A nanobody against a Porphyromonas somerae glycosyltransferase

The target is a family 2 glycosyltransferase from Porphyromonas somerae, possibly a single domain of it. The site combines a helical surface, a neighboring strand and several loops. The structures and outcomes described here come from prediction, with no binding measured.

Target sequence: MVKSTNRMNTTKLLSIIIPAYNVAPYIGKCLDSCLNQDIPHEHYEIIVVDDGSKDDTALVVKQYCNEYPNISYHYQETVAHSSLGVLV

Starting nanobody sequence: QVKLQESGGGLVQPGESLTLSCAVSVRGESIKTMGWYRQAPGKQREMVASITDGGSTKYLDSVKGRFTVSRDNTKNTVKLQMNSLKPEDTAIYYCNAFVESEYTVTHYWGQGTQVTVSS

A model of the two together, with the target as the first chain:
């Protein structure tokens, strides 16, 4: 279970959880789509769970975290049986 | 646990000054950026000022020249000096810390402090 540590001190309506593994070329567009909602960013959160990527996935997501306070990044090492070992 | 404690809010007249302060407690995590956001009733939260661990600052255009952000990396304290306050500066001000640990990168928020500039 992955829990958000990004507490924006407002009422949250939604948590979007994005499992990620070696998706550097694609994760930016995914995050852009999640950010383009008719809901103020302080009312929802985006949680990226990196399942041990070896490409630039972490770099791309951390740039988004820096700009968008409702995005958080969580790293876990890849295990032999699941791309996501923990969700919420 | 990352904890943030804000202080310094209050009621002032136009043209007066306030200093906001926030202490951030960490357990060895790296605080990359500290800063201040504000939210007026019925409006979205907006970044007011931020300062990186290297001292680089950013400001909301409407506060440039009036507000100054500073940080003490030894005490992990961020301050916002607010001069020449105007009624449009009335808002709840939130301390924010952009924190990186070994496995997590996220923002942490204080509970907010009210700043009211009478009209």

Numbering is sequential along each chain. The binder's third complementarity-determining loop, CDR3, lies along target residues Ile71 to Tyr75 and reaches the helix bearing Lys62, Cys65 and Asn66. Its framework meets target Asn9, Pro40, Glu42 and Pro69. Each variant is made from the baseline, the best design so far, and all edits are in the binder.

The first variant is Y103G/V105K, in CDR3. Binder Tyr103 and Val105 form backbone hydrogen bonds with target Tyr75 and Tyr73, respectively, and lie against those residues, with Val105 also touching target Lys62. The predicted effect on binding is severely detrimental. No reliable pose emerges. Losing a ring and placing a positive charge near target Lys62 could each be responsible.

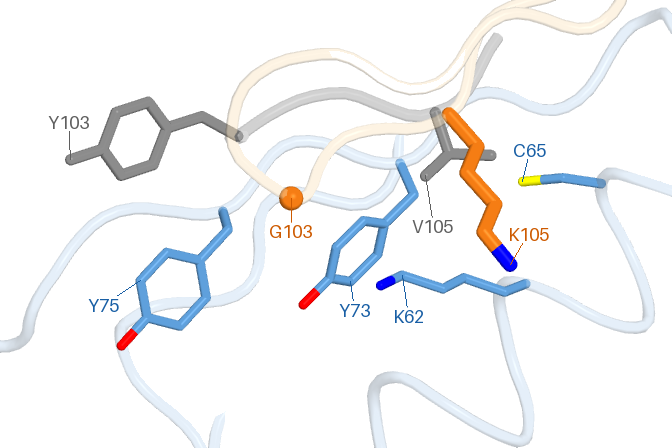
Y103G/V105K laid onto the earlier pose near target Lys62, Cys65, Tyr73 and Tyr75, with old side chains gray, new ones orange and target residues blue. The close-ups each come from a single predicted structure, whose polar contacts are dashed; the text counts only contacts that most of the models share.

E100Y/Y103N replaces the same tyrosine along with CDR3 Glu100, which forms a salt bridge to target Lys62. Given these edits, the variant is expected to fall far short of the baseline. Its placement is again uncertain. A charge pair and an aromatic contact are removed together, so their costs cannot be separated.

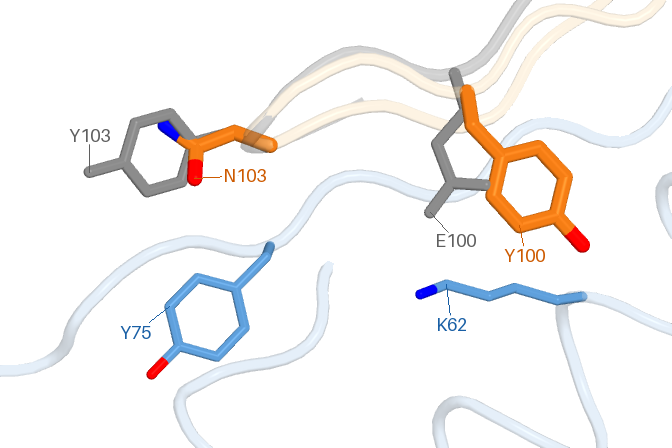
E100Y/Y103N beside target Lys62 and Tyr75.

Y103G alone removes the ring that rests on target Tyr75. Against the baseline, it loses heavily on predicted binding. The glycine only grazes the target, and the backbone hydrogen bond disappears, although binder Thr104 gains contact with target His74. Glycine can form such a bond, so its flexibility and missing side chain probably leave the loop poorly held against the strand.

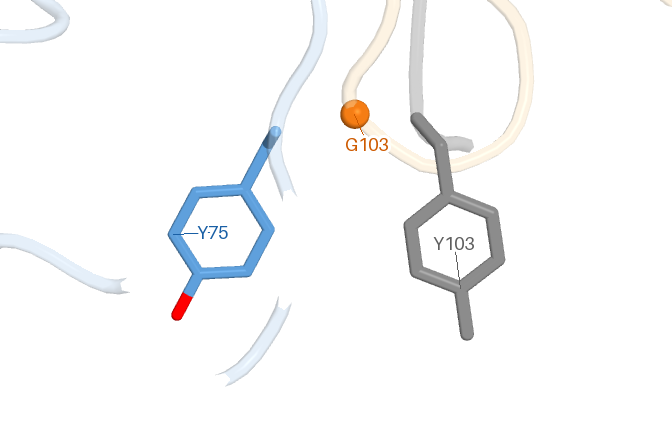
Y103G beside target Tyr75.

T104I changes the next CDR3 residue, a threonine that scarcely reaches target Tyr73 and His74. The variant is modelled as a tighter binder than the baseline, and takes its place. Isoleucine settles against target His74. It retains the branched shape that suits an extended backbone while adding nonpolar surface, which plausibly covers the histidine ring better.

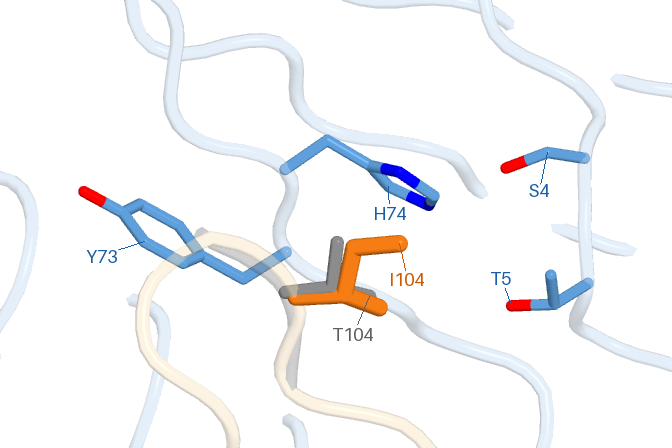
T104I near target Tyr73 and His74.

F98L alters a CDR3 phenylalanine lying against Cys65 and Asn66 of the target helix. Its computed effect on binding is favorable, and it is carried forward. Leucine keeps both contacts. Elsewhere, binder Lys58 gains a salt bridge to target Glu67, while binder Thr106 loses its hold on target Ser72. The smaller side chain may let the helix seat differently, bringing the charges together.

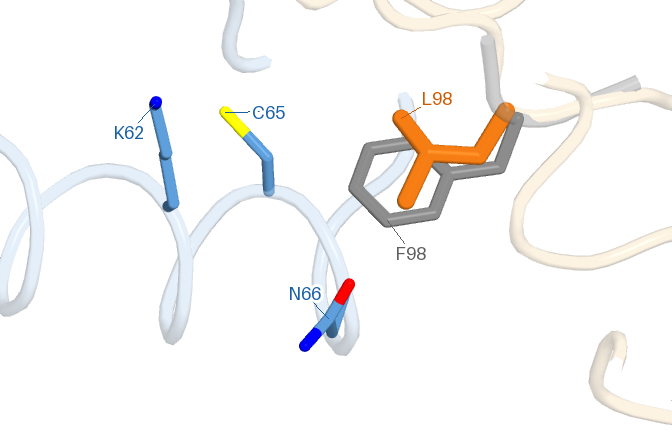
F98L beside target Lys62, Cys65 and Asn66.

Y103F/I104L changes the binder residues facing target Tyr75 and His74. With this pair, the variant is expected to roughly equal the baseline, which is retained. Both contacts and the backbone bond to target Tyr75 survive. Added contacts with target Asn6 and Asn9 bring no clear benefit. The hydroxyl at binder position 103 appears dispensable, at least in this combination.

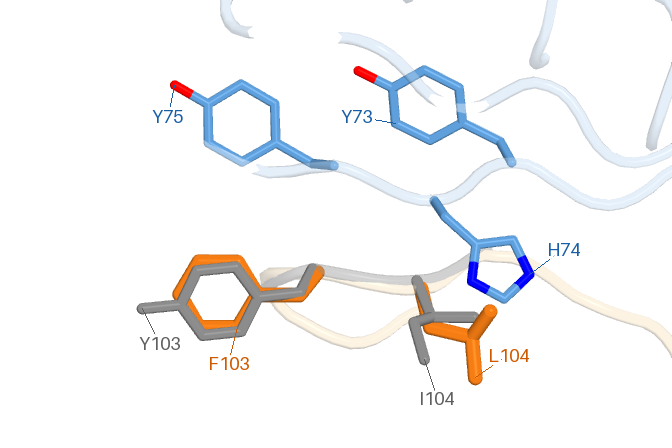
Y103F/I104L along target Tyr73, His74 and Tyr75.

L98W puts tryptophan where leucine meets target Cys65 and Asn66. It loses to the baseline on computed binding by a wide margin. The model finds no dependable arrangement of the complex. Since leucine also outperforms phenylalanine, space beside the helix is probably limited.

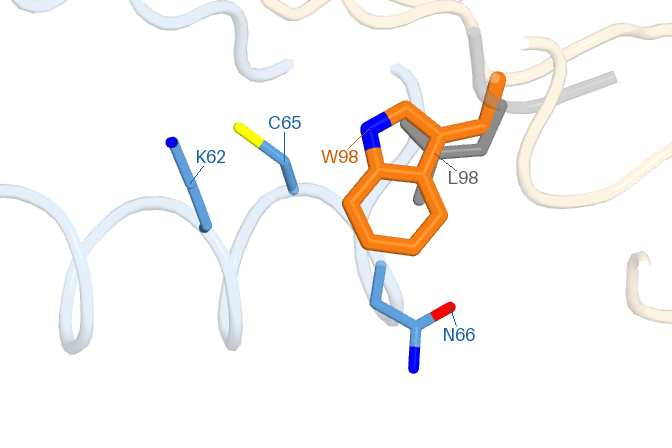
L98W near target Lys62, Cys65 and Asn66.

L98I exchanges the same helix-facing leucine for its isomer. Binding is predicted to be far looser than in the baseline. Here too the pose is unresolved. Size cannot be the explanation, but isoleucine branches closer to the backbone and may crowd its neighbors or fit the helix poorly.

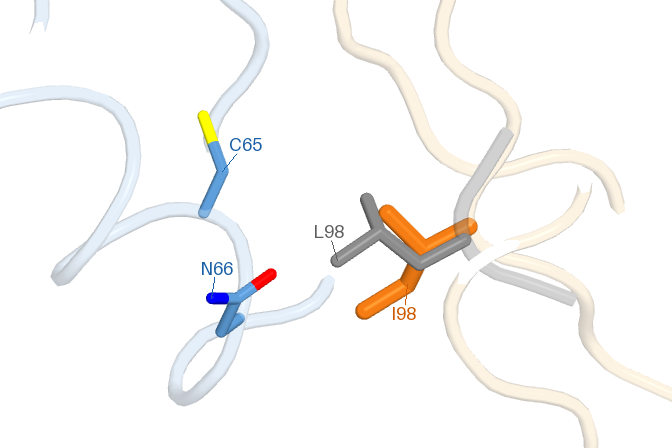
L98I beside target Cys65 and Asn66.

T106K replaces a CDR3 threonine that now only brushes target Ser72. The modelled effect on binding is about neutral, and the edit is not kept. Lysine reaches the serine and the pose shifts. Contact with so small a polar residue may bury too little surface to matter.

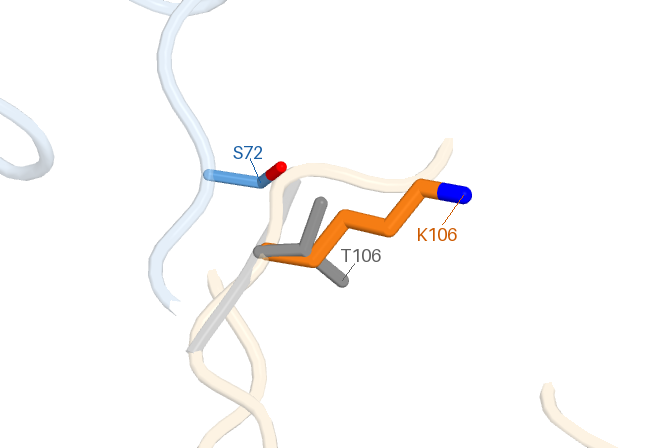
T106K beside target Ser72.

H107I changes a CDR3 histidine that hydrogen-bonds to the backbone of target Cys65 and rests against target Pro69. Given this edit, the variant is expected to bind far more weakly than the baseline. No trustworthy pose remains. Isoleucine cannot supply the side-chain hydrogen bond, which probably helps anchor the loop at the end of the helix.

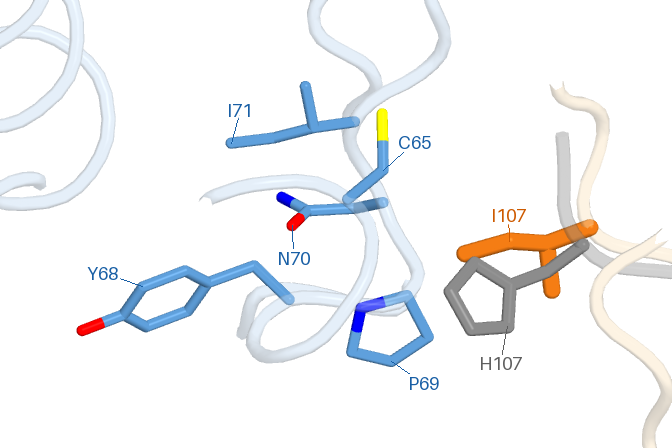
H107I laid onto the earlier pose near target Cys65, Tyr68, Pro69 and Ile71.

K58F, in CDR2, replaces the lysine paired with target Glu67. Against the baseline, it is predicted to lose on binding. Phenylalanine makes no persistent target contact. The result suggests that the salt bridge contributes, and that a nonpolar ring finds nothing to compensate for it.

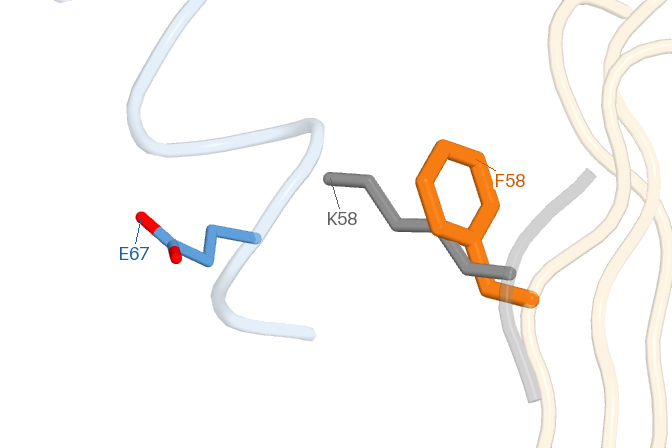
K58F near target Glu67.

I104Y/V105Y introduces two tyrosines. Binder Ile104 touches target His74, while Val105 touches target Lys62, Cys65 and Tyr73 and shares a backbone bond with the last. The variant is predicted to bind more tightly, and becomes the baseline. Those contacts persist, and binder Tyr105 adds a hydrogen bond to target Asn66. The pose shifts, bringing further contacts with target Met8, Asn9 and Ser72. Tyr105 seems well suited to span strand and helix, though this variant cannot assign credit to either edit.

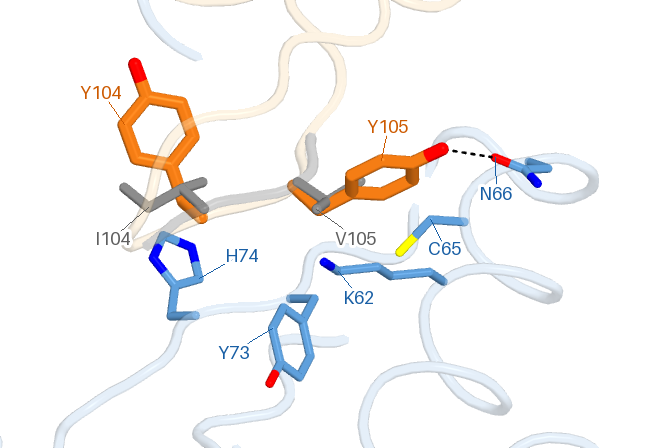
I104Y/V105Y among target Lys62, Cys65, Asn66, Tyr73 and His74.

Y104W/Y105K replaces both tyrosines, one on target His74 and the other between strand and helix. The predicted effect on binding is detrimental. Tryptophan still meets the histidine, and lysine preserves the hydrogen bonds to target Asn66 and Tyr73 but no longer packs against the latter. That loss, or repulsion from target Lys62, may explain the decline, although the tryptophan could also contribute.

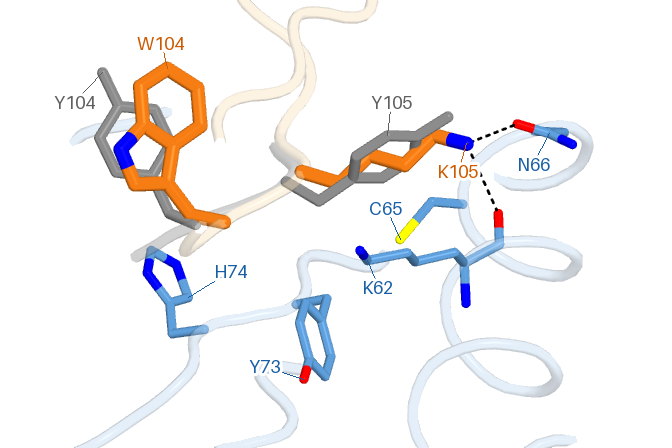
Y104W/Y105K among target Lys62, Cys65, Asn66, Tyr73 and His74.

Y105D places a short acid where tyrosine touches target Lys62, Cys65, Asn66 and Tyr73. The variant is expected to fall well below the baseline in binding. Aspartate retains only the contact with target Lys62 and the backbone bond. Binder Lys32 picks up target Asn66, but binder Glu100 loses its salt bridge and Thr106 its contact. Aspartate is probably too short and polar to fill the space, and may compete with Glu100 for the target's lysine.

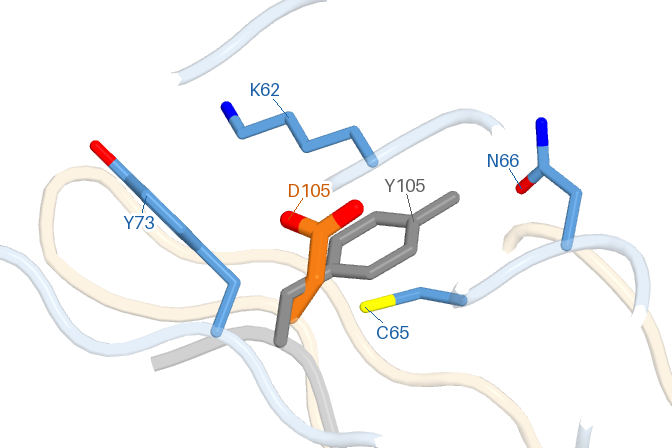
Y105D near target Lys62, Cys65, Asn66 and Tyr73.

Y104V shrinks the side chain lying on target His74. Against the baseline, it roughly ties on predicted binding, so tyrosine stays. Valine maintains the contact. A ring therefore seems unnecessary here, which points to position 105 as the main source of the double tyrosine's gain.

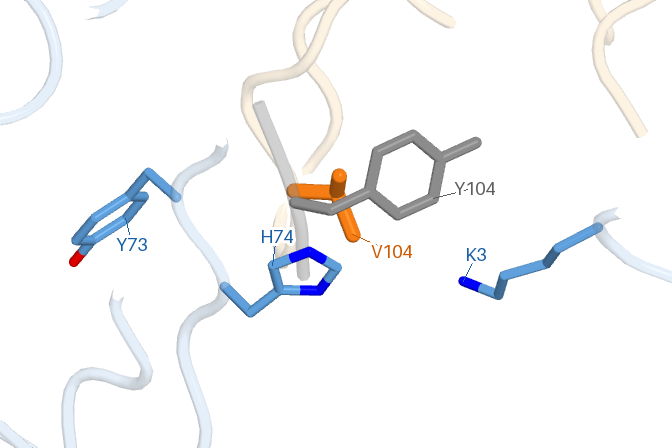
Y104V near target Lys3, Tyr73 and His74.

Y105R substitutes arginine for the tyrosine bridging the target's strand and helix. Modelled binding is much looser than in the baseline. Arginine keeps both hydrogen bonds and touches target Lys62 and Cys65, but loses the packing against target Tyr73. Charge of either sign seems unwelcome in this spot. The contacts do not explain why arginine fares worse than the variant with lysine.

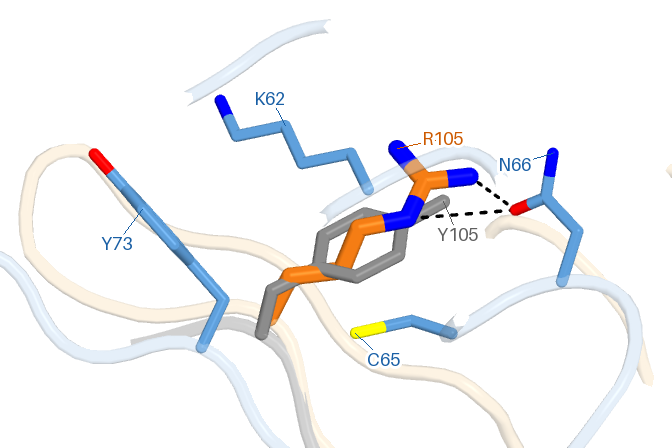
Y105R near target Lys62, Cys65, Asn66 and Tyr73.

The best design overall carries F98L/T104Y/V105Y. It has a confidently modelled interface and is predicted to bind far better than the starting nanobody.

Final sequence: QVKLQESGGGLVQPGESLTLSCAVSVRGESIKTMGWYRQAPGKQREMVASITDGGSTKYLDSVKGRFTVSRDNTKNTVKLQMNSLKPEDTAIYYCNALVESEYYYTHYWGQGTQVTVSS

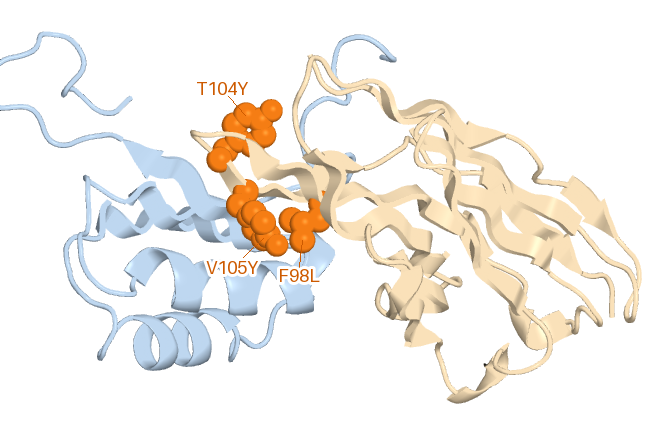
The final complex, with the target pale blue, the binder pale orange and the side chains changed from the start shown as orange spheres.

For this target, the predictions favor a CDR3 that pairs its backbone with the strand while its side chains engage the helix. Binder position 103 does best with an aromatic residue, apparently supporting the backbone bond to target Tyr75, and poorly with glycine. Position 104 accepts varied hydrophobic or aromatic side chains against target His74. Position 105 favors tyrosine, which combines packing with a hydrogen bond to target Asn66, and disfavors charged residues. Position 98 prefers leucine, with larger rings and isoleucine best avoided.

The favored polar anchors are binder His107 at the backbone of target Cys65 and binder Lys58 at target Glu67, and both suffer from the nonpolar replacements tried. Binder Glu100 also seems worth keeping opposite target Lys62, though it is never edited alone, while position 106 tolerates either threonine or lysine. The framework contacts with target Pro40, Glu42, Pro69 and the amino-terminal loop complete the modelled interface, but their preferences remain untested.